Substitutions in a minibinder against a PaaI family thioesterase

The starting design was a 92-residue minibinder modelled against a PaaI family thioesterase from Nitratireductor sp. All structures and outcomes came from structure prediction, and no binding was measured.

Target sequence: MDTDKHPIEQYFSFKHPLTQFLPMEYVGLEDGLLTMNIDVPGHFVAEPATGAVHSGFATLVLDTVLGGAVLGHIKLSQPIATVGLTTQHMRRAVKGEKLVCRARLEGIHRNMAHMSGQLAAAGGEMLSTATGTFMIGTRAKPLGARL

Starting design: SRRRLRRLLREMARRGIDVEIDVDPETGVLTVRIRARPGVGPRTMRAFRREAARLLARARAAGDEDLAEAFEALIIAMRFYEVFKTEEIRFY

Here is the predicted structure of the unmutated complex.
């Protein structure tokens, strides 16, 4: 078990239930821009002959990384929830491909974070883009006994 | 069942790392507060994160979900403290 991850990455490794399907590596957070390296896993292959994955993979990556950027910005002070995510796909990822996901915080108005994002090949070719809105501070629900 | 967590926290305190873990009984929100004295270096922090990870694996193997969540929260809080100096984190 790796405990030396960046705080945002460490949070994902324990708390995001879909992270076991997303090989991600933190690269940086500068001026509201979160950058993550993404390795394309075999779980999502839709076309075995080419290794091309279902477009839902890119949507999952973008939702995860955009939400992570919000959580990193607020330093886990409140919960978040995706309110809306719009994606545009130019091409599908291929199994084994090395991708870079970039998520930018465009602004926060009241309790809503407005986000944009890109998923590109390491060489720069764009695969997908997204815009999203994330609610900060959803109503807390009681968890089971802790401690 | 929580004896191993309490022992870890006492050992951390002896080494200058004060940790408080609270659960709000009404909401279930888990809060971790952490502060380390100036003499605590990265090797000491890593050693305690590794011990917490071992205890996490033990709690998971025993099916103790609440204890596992406490160790997960501790490791996350230590990472936020080490990198961002965040002293209080809440888990909803």

The binder's third helix lay across target P7, Q10, Y11, F14 and K15, and its second helix reached the target's N-terminus around D4. Its last strand and tail ran beside the target loop from K75 to P79, while its N-terminal portion met target R146 and L147. Each variant was made from the best design so far, the incumbent, and compared with it. All substitutions were in the binder.

The first variant combined A53E and F84Y. In the second helix, A53 had touched target M1; in the third, F84 had rested against target H6, P7 and K75. Predicted binding was stronger than for the starting design, and both substitutions were kept. E53 made no steady contact, while Y84 hydrogen-bonded to target H6 and retained the other ring contacts. The added hydroxyl was a plausible cause, though this pair did not isolate it.

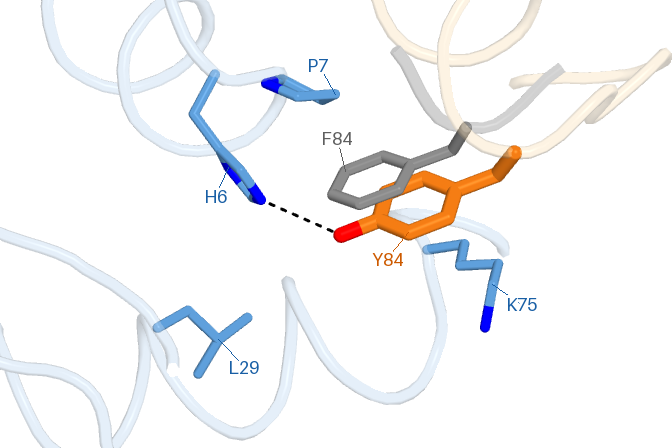
F84Y near target H6, P7 and K75, with the old side chain gray, the new one orange and target residues blue. Dashes in these pictures mark polar contacts in a single prediction; some don't hold up in repeat predictions, and the text doesn't count them.

I89K and Y92F altered the last strand and tail, where I89 had packed against target L76 and Y92 against target Q78 and P79. Predicted affinity stood far below the incumbent's. No reliable binding pose emerged, perhaps because charged lysine was a poor partner for leucine.

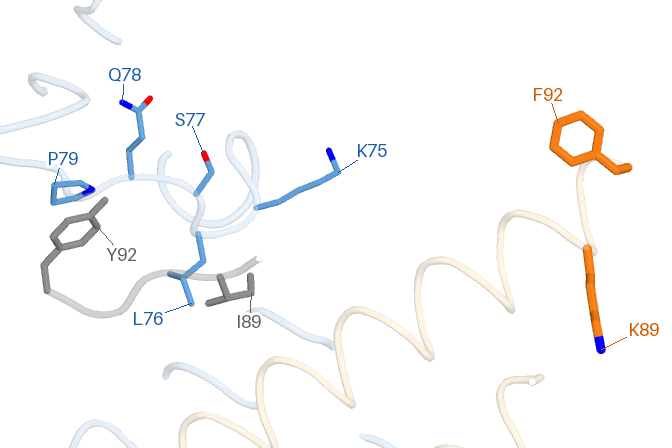
I89K and Y92F overlaid on the earlier pose, near target K75 to P79.

T27L changed a loop residue that had grazed target P142, and F80E a third-helix residue set against target P7, K75 and L76. Following these substitutions, the modelled complex was far less stable. The binder could not be placed with confidence; a carboxylate probably suited this largely nonpolar patch poorly.

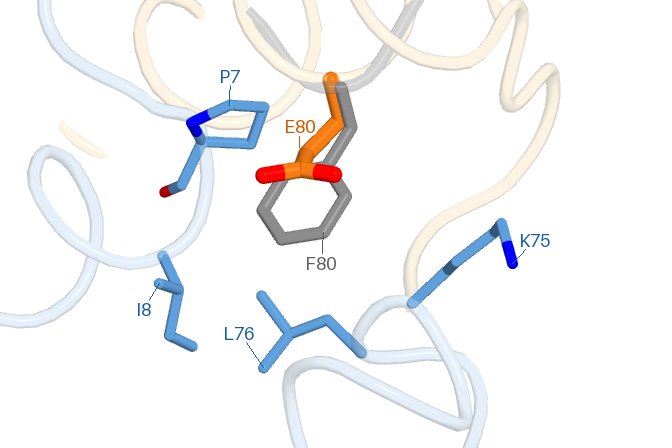
F80E overlaid on the earlier pose, near target P7, I8, K75 and L76.

T27S and G28Y changed that same loop residue and its neighbour in the second strand, which had brushed target P142, G144 and R146. Against the incumbent, predicted binding was about equivalent, and neither was kept. The pose shifted and neither new residue held a contact, suggesting that this edge contributed little.

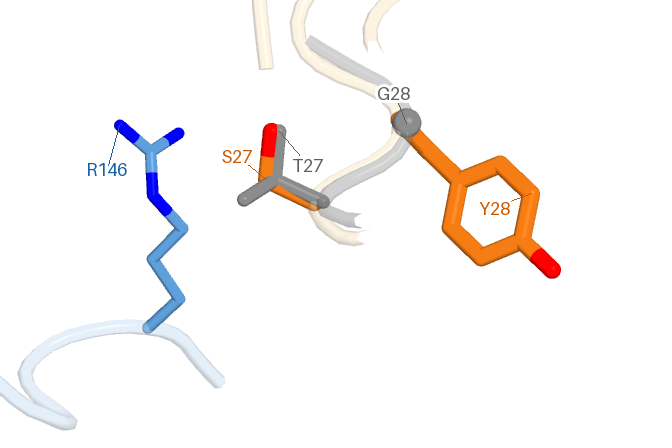
T27S and G28Y near target R146, with the old binder overlaid on the new pose.

V23P replaced a first-strand residue lying against target R146 and L147, and E51R a second-helix residue without steady contact. Computed affinity stood above the incumbent's, and both were carried forward. Neither new residue engaged the target, but binder R90 gained a backbone-to-backbone hydrogen bond with target L76. Any benefit was probably indirect.

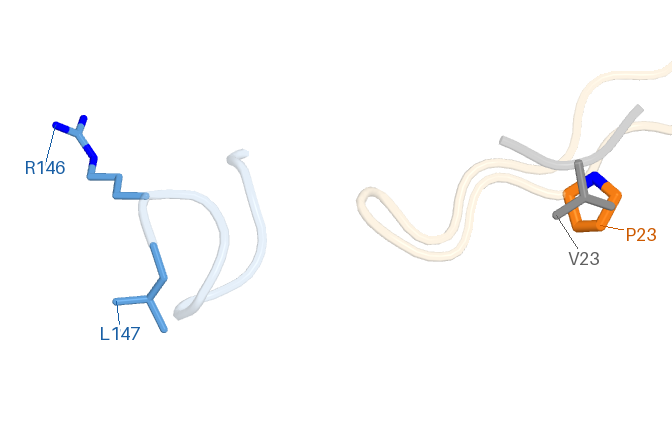
V23P near target R146 and L147.

I75V and E88L came next. I75, in the third helix, had packed against target Q10 and F14, while E88, in the last strand, had skimmed target S77. The resulting complex was predicted to be less stable. V75 lost its contacts, L88 only brushed target L76, and the pose shifted, breaking the salt bridges from binder R46 and R50 to target D4. Valine may have been too short.

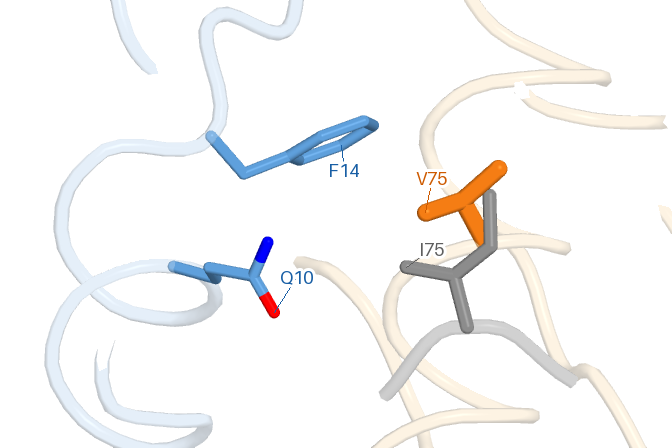
I75V near target Q10 and F14.

F80L and Y92V replaced the rings that had met target P7, I8, K75 and L76, and target P79, respectively. Modelled binding was far weaker than the incumbent's. L80 no longer reached target I8, V92 scarcely met target P79, and binder F91 lost target L76. Leucine may have underfilled the site, although the substitutions were not separated.

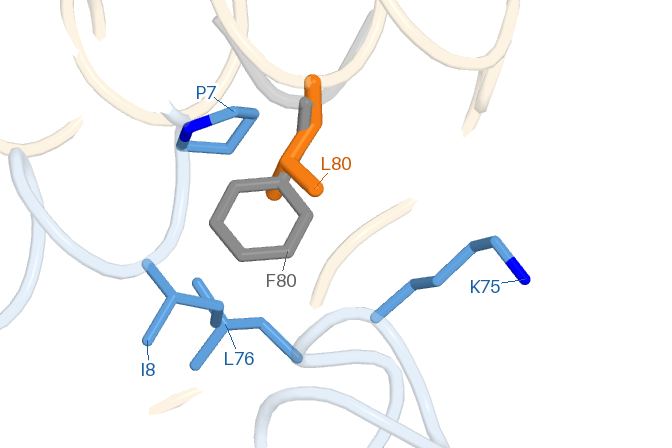
F80L near target P7, I8, K75 and L76.

R50E and E53A altered the second helix, where R50 had formed a salt bridge with target D4 and E53 had no steady partner. Predicted affinity fell below the incumbent's. A53 regained target M1, but E50 merely grazed target T3. Replacing an attraction to aspartate with a like charge probably outweighed the restored packing.

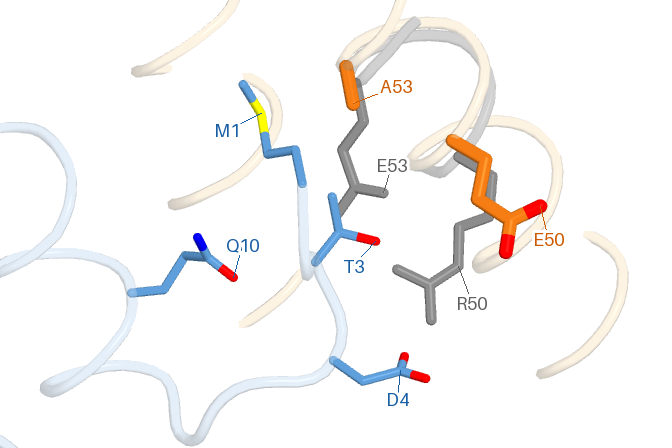
R50E and E53A near target M1, T3, D4 and Q10.

L56V, in the second helix, was paired with E88L; the old residues had packed against target F14 and skimmed target S77, respectively. The modelled complex was less stable. Neither replacement held a contact. Valine's shorter reach was a possible cause, but so was E88L, now present in two weaker variants.

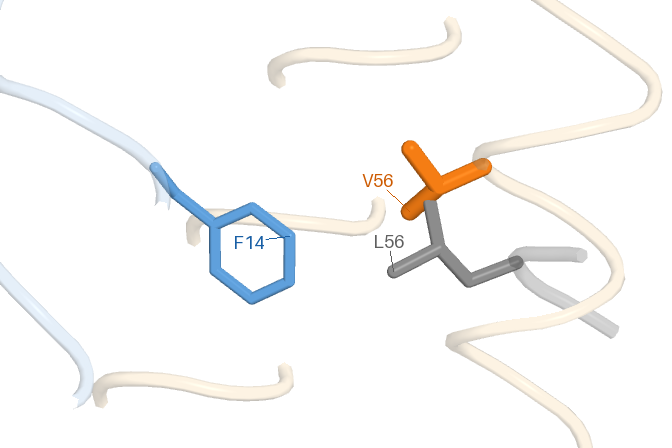
L56V near target F14.

R46K changed another second-helix salt-bridge partner of target D4, and K85G a loop residue with no steady contact. Binding was computed to be weaker than the incumbent's. K46 preserved the salt bridge and G85 remained unengaged, so the contacts did not explain the result.

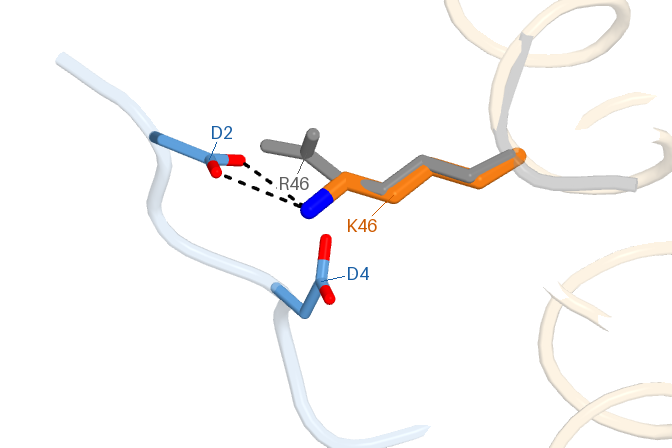
R46K near target D2 and D4.

R49N and I76W involved both interface helices. R49 had paired with target D4, and I76 had sat among target Q10, Y11, F14 and K15. Expected affinity stood far below the incumbent's. No dependable pose was found. Tryptophan may have crowded the site, and neutral asparagine could not supply a salt bridge.

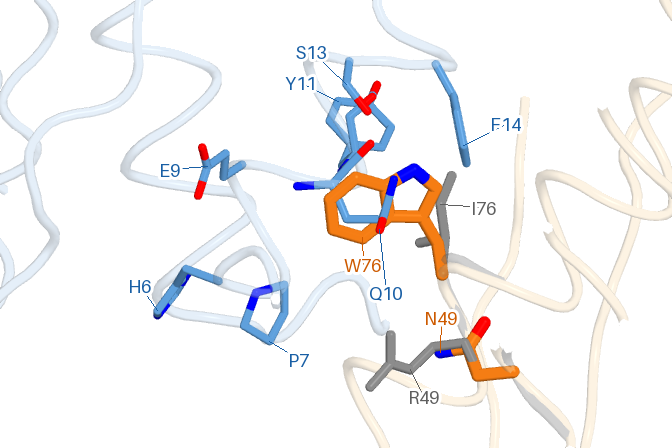
R49N and I76W overlaid on the earlier pose, near target P7, Q10, Y11 and F14.

E69L changed a third-helix residue whose backbone had hydrogen-bonded to target K15, and E88Q the strand residue near target S77. Following both, the predicted complex was far less stable. Its pose was uncertain, possibly because two acids had been removed near a surface bearing target K15 and K75.

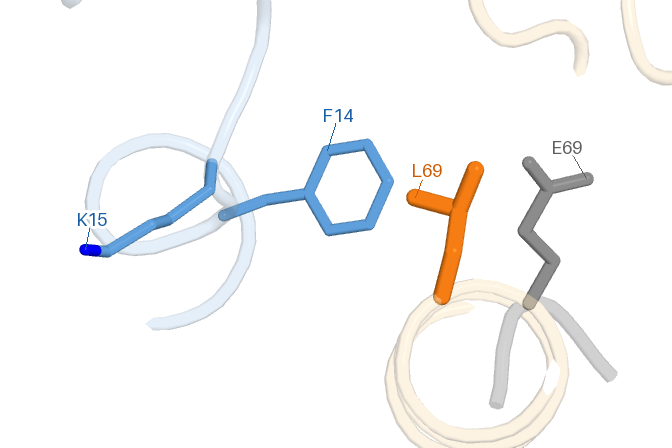
E69L near target F14 and K15.

I89P alone replaced the strand residue packed against target L76. Predicted binding was far weaker than the incumbent's. No trustworthy pose remained. Proline restricts the backbone and lacks an amide hydrogen, so it probably distorted the strand as well as altering the packing.

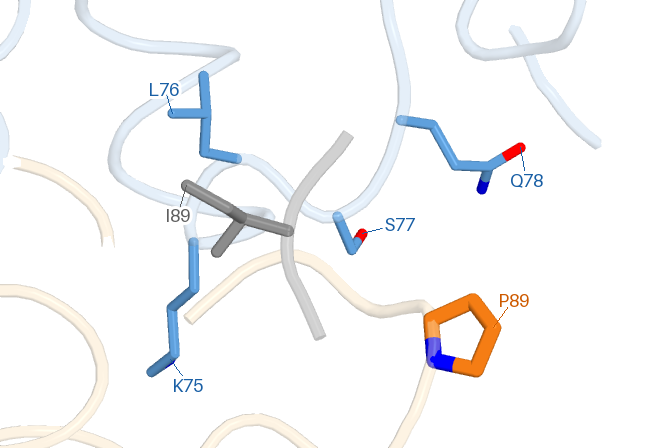
I89P overlaid on the earlier pose, near target K75 to Q78.

Y84F alone removed the hydroxyl from the ring that had hydrogen-bonded to target H6 and rested on target P7 and K75. Computed affinity stood far below the incumbent's. F84 still packed against these residues, but the hydrogen bond was gone and binder F91 lost target L76. This reversal supported the hydroxyl as a source of the first variant's gain.

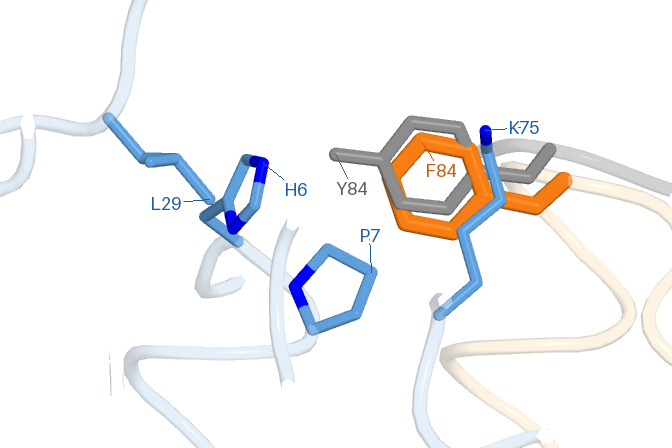
Y84F near target H6, P7 and K75.

Y92T alone replaced the terminal ring lying on target P79. The modelled complex was more stable, and the substitution was kept. T92 made only glancing contact with target P79, while binder R90 gained a hydrogen bond to target Q78. A small polar terminus may have let the strand settle. The similarly sized valine had appeared in a far weaker variant, but alongside F80L.

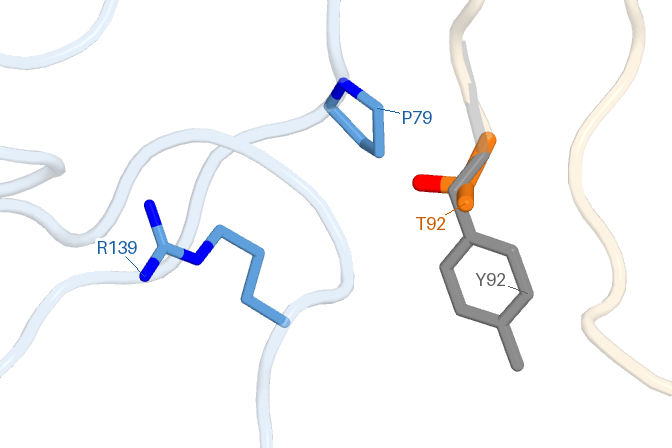
Y92T near target P79 and R139.

R90Y and F91E altered the last strand. R90 had hydrogen-bonded to target Q78 and the backbone of target L76, also touching target S77; F91 had packed against target Y11, K15 and L76. Binding was predicted to be far weaker than the incumbent's. The pose was unresolved, plausibly reflecting loss of both arginine's hydrogen bonding and phenylalanine's nonpolar packing.

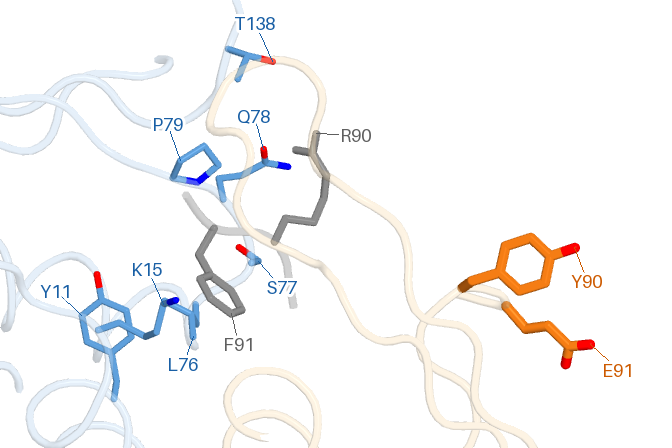
R90Y and F91E overlaid on the earlier pose, near target Y11, K15 and L76 to P79.

I89L and R90H changed the adjacent strand residues holding target L76 to Q78. Modelled affinity stood far below the incumbent's. No convincing pose appeared. Leucine favors strands less than isoleucine does, and histidine lacks arginine's reach; either could have mattered.

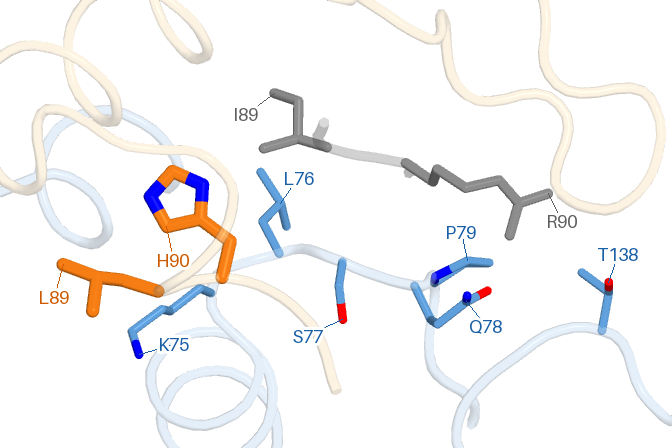
I89L and R90H overlaid on the earlier pose, near target K75 to P79.

I89F and R90M replaced the same partners of target L76 to Q78. The predicted complex was far less stable. The pose shifted, leaving F89 grazing target P79 and M90 grazing target P79 and I80, while binder R79 lost target P7. The strand apparently needed a particular shape and polarity, beyond nonpolar bulk.

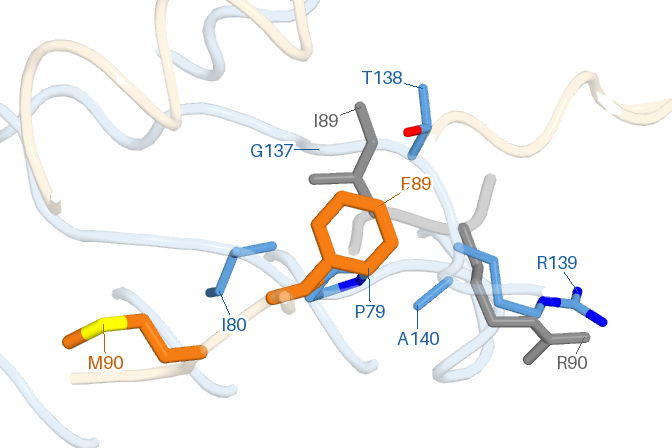
I89F and R90M near target P79 and I80, with the old binder overlaid on the new pose.

The best design carried V23P, E51R, A53E, F84Y and Y92T. It was predicted to bind far better than the starting design, with a confidently modelled interface.

Final design: SRRRLRRLLREMARRGIDVEIDPDPETGVLTVRIRARPGVGPRTMRAFRRRAERLLARARAAGDEDLAEAFEALIIAMRFYEVYKTEEIRFT

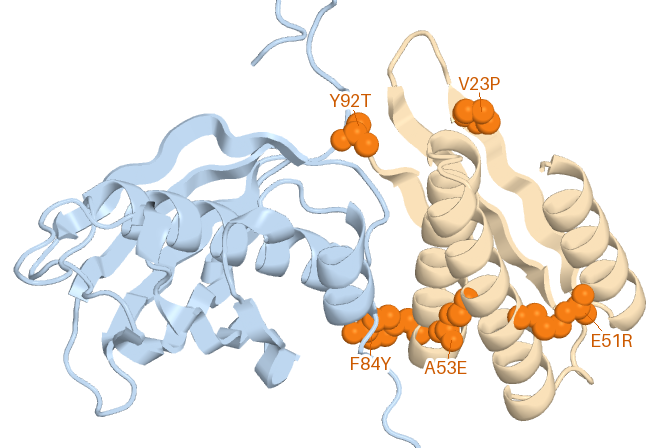
The final complex, with the target pale blue, the binder pale orange and side chains differing from the start as orange spheres.

For this target, the predictions favored a nonpolar helix face over target P7 to K15: binder I75, I76 and F80, supported by L56. They favored tyrosine at binder position 84 for its hydrogen bond to target H6, arginines at 46, 49 and 50 around target D4, and an acid at 69 beside target K15. Along target L76 to Q78, they favored an intact strand of binder I89, R90 and F91, ending in a small polar threonine. Contacts with the target's C-terminus appeared dispensable.

The clearest changes to avoid were proline at binder position 89 and loss of the hydroxyl at 84, each tested alone. Paired substitutions argued more tentatively against shortening the nonpolar side chains, enlarging I76, placing acids at 50, 80 or 91, and replacing E88 or R90.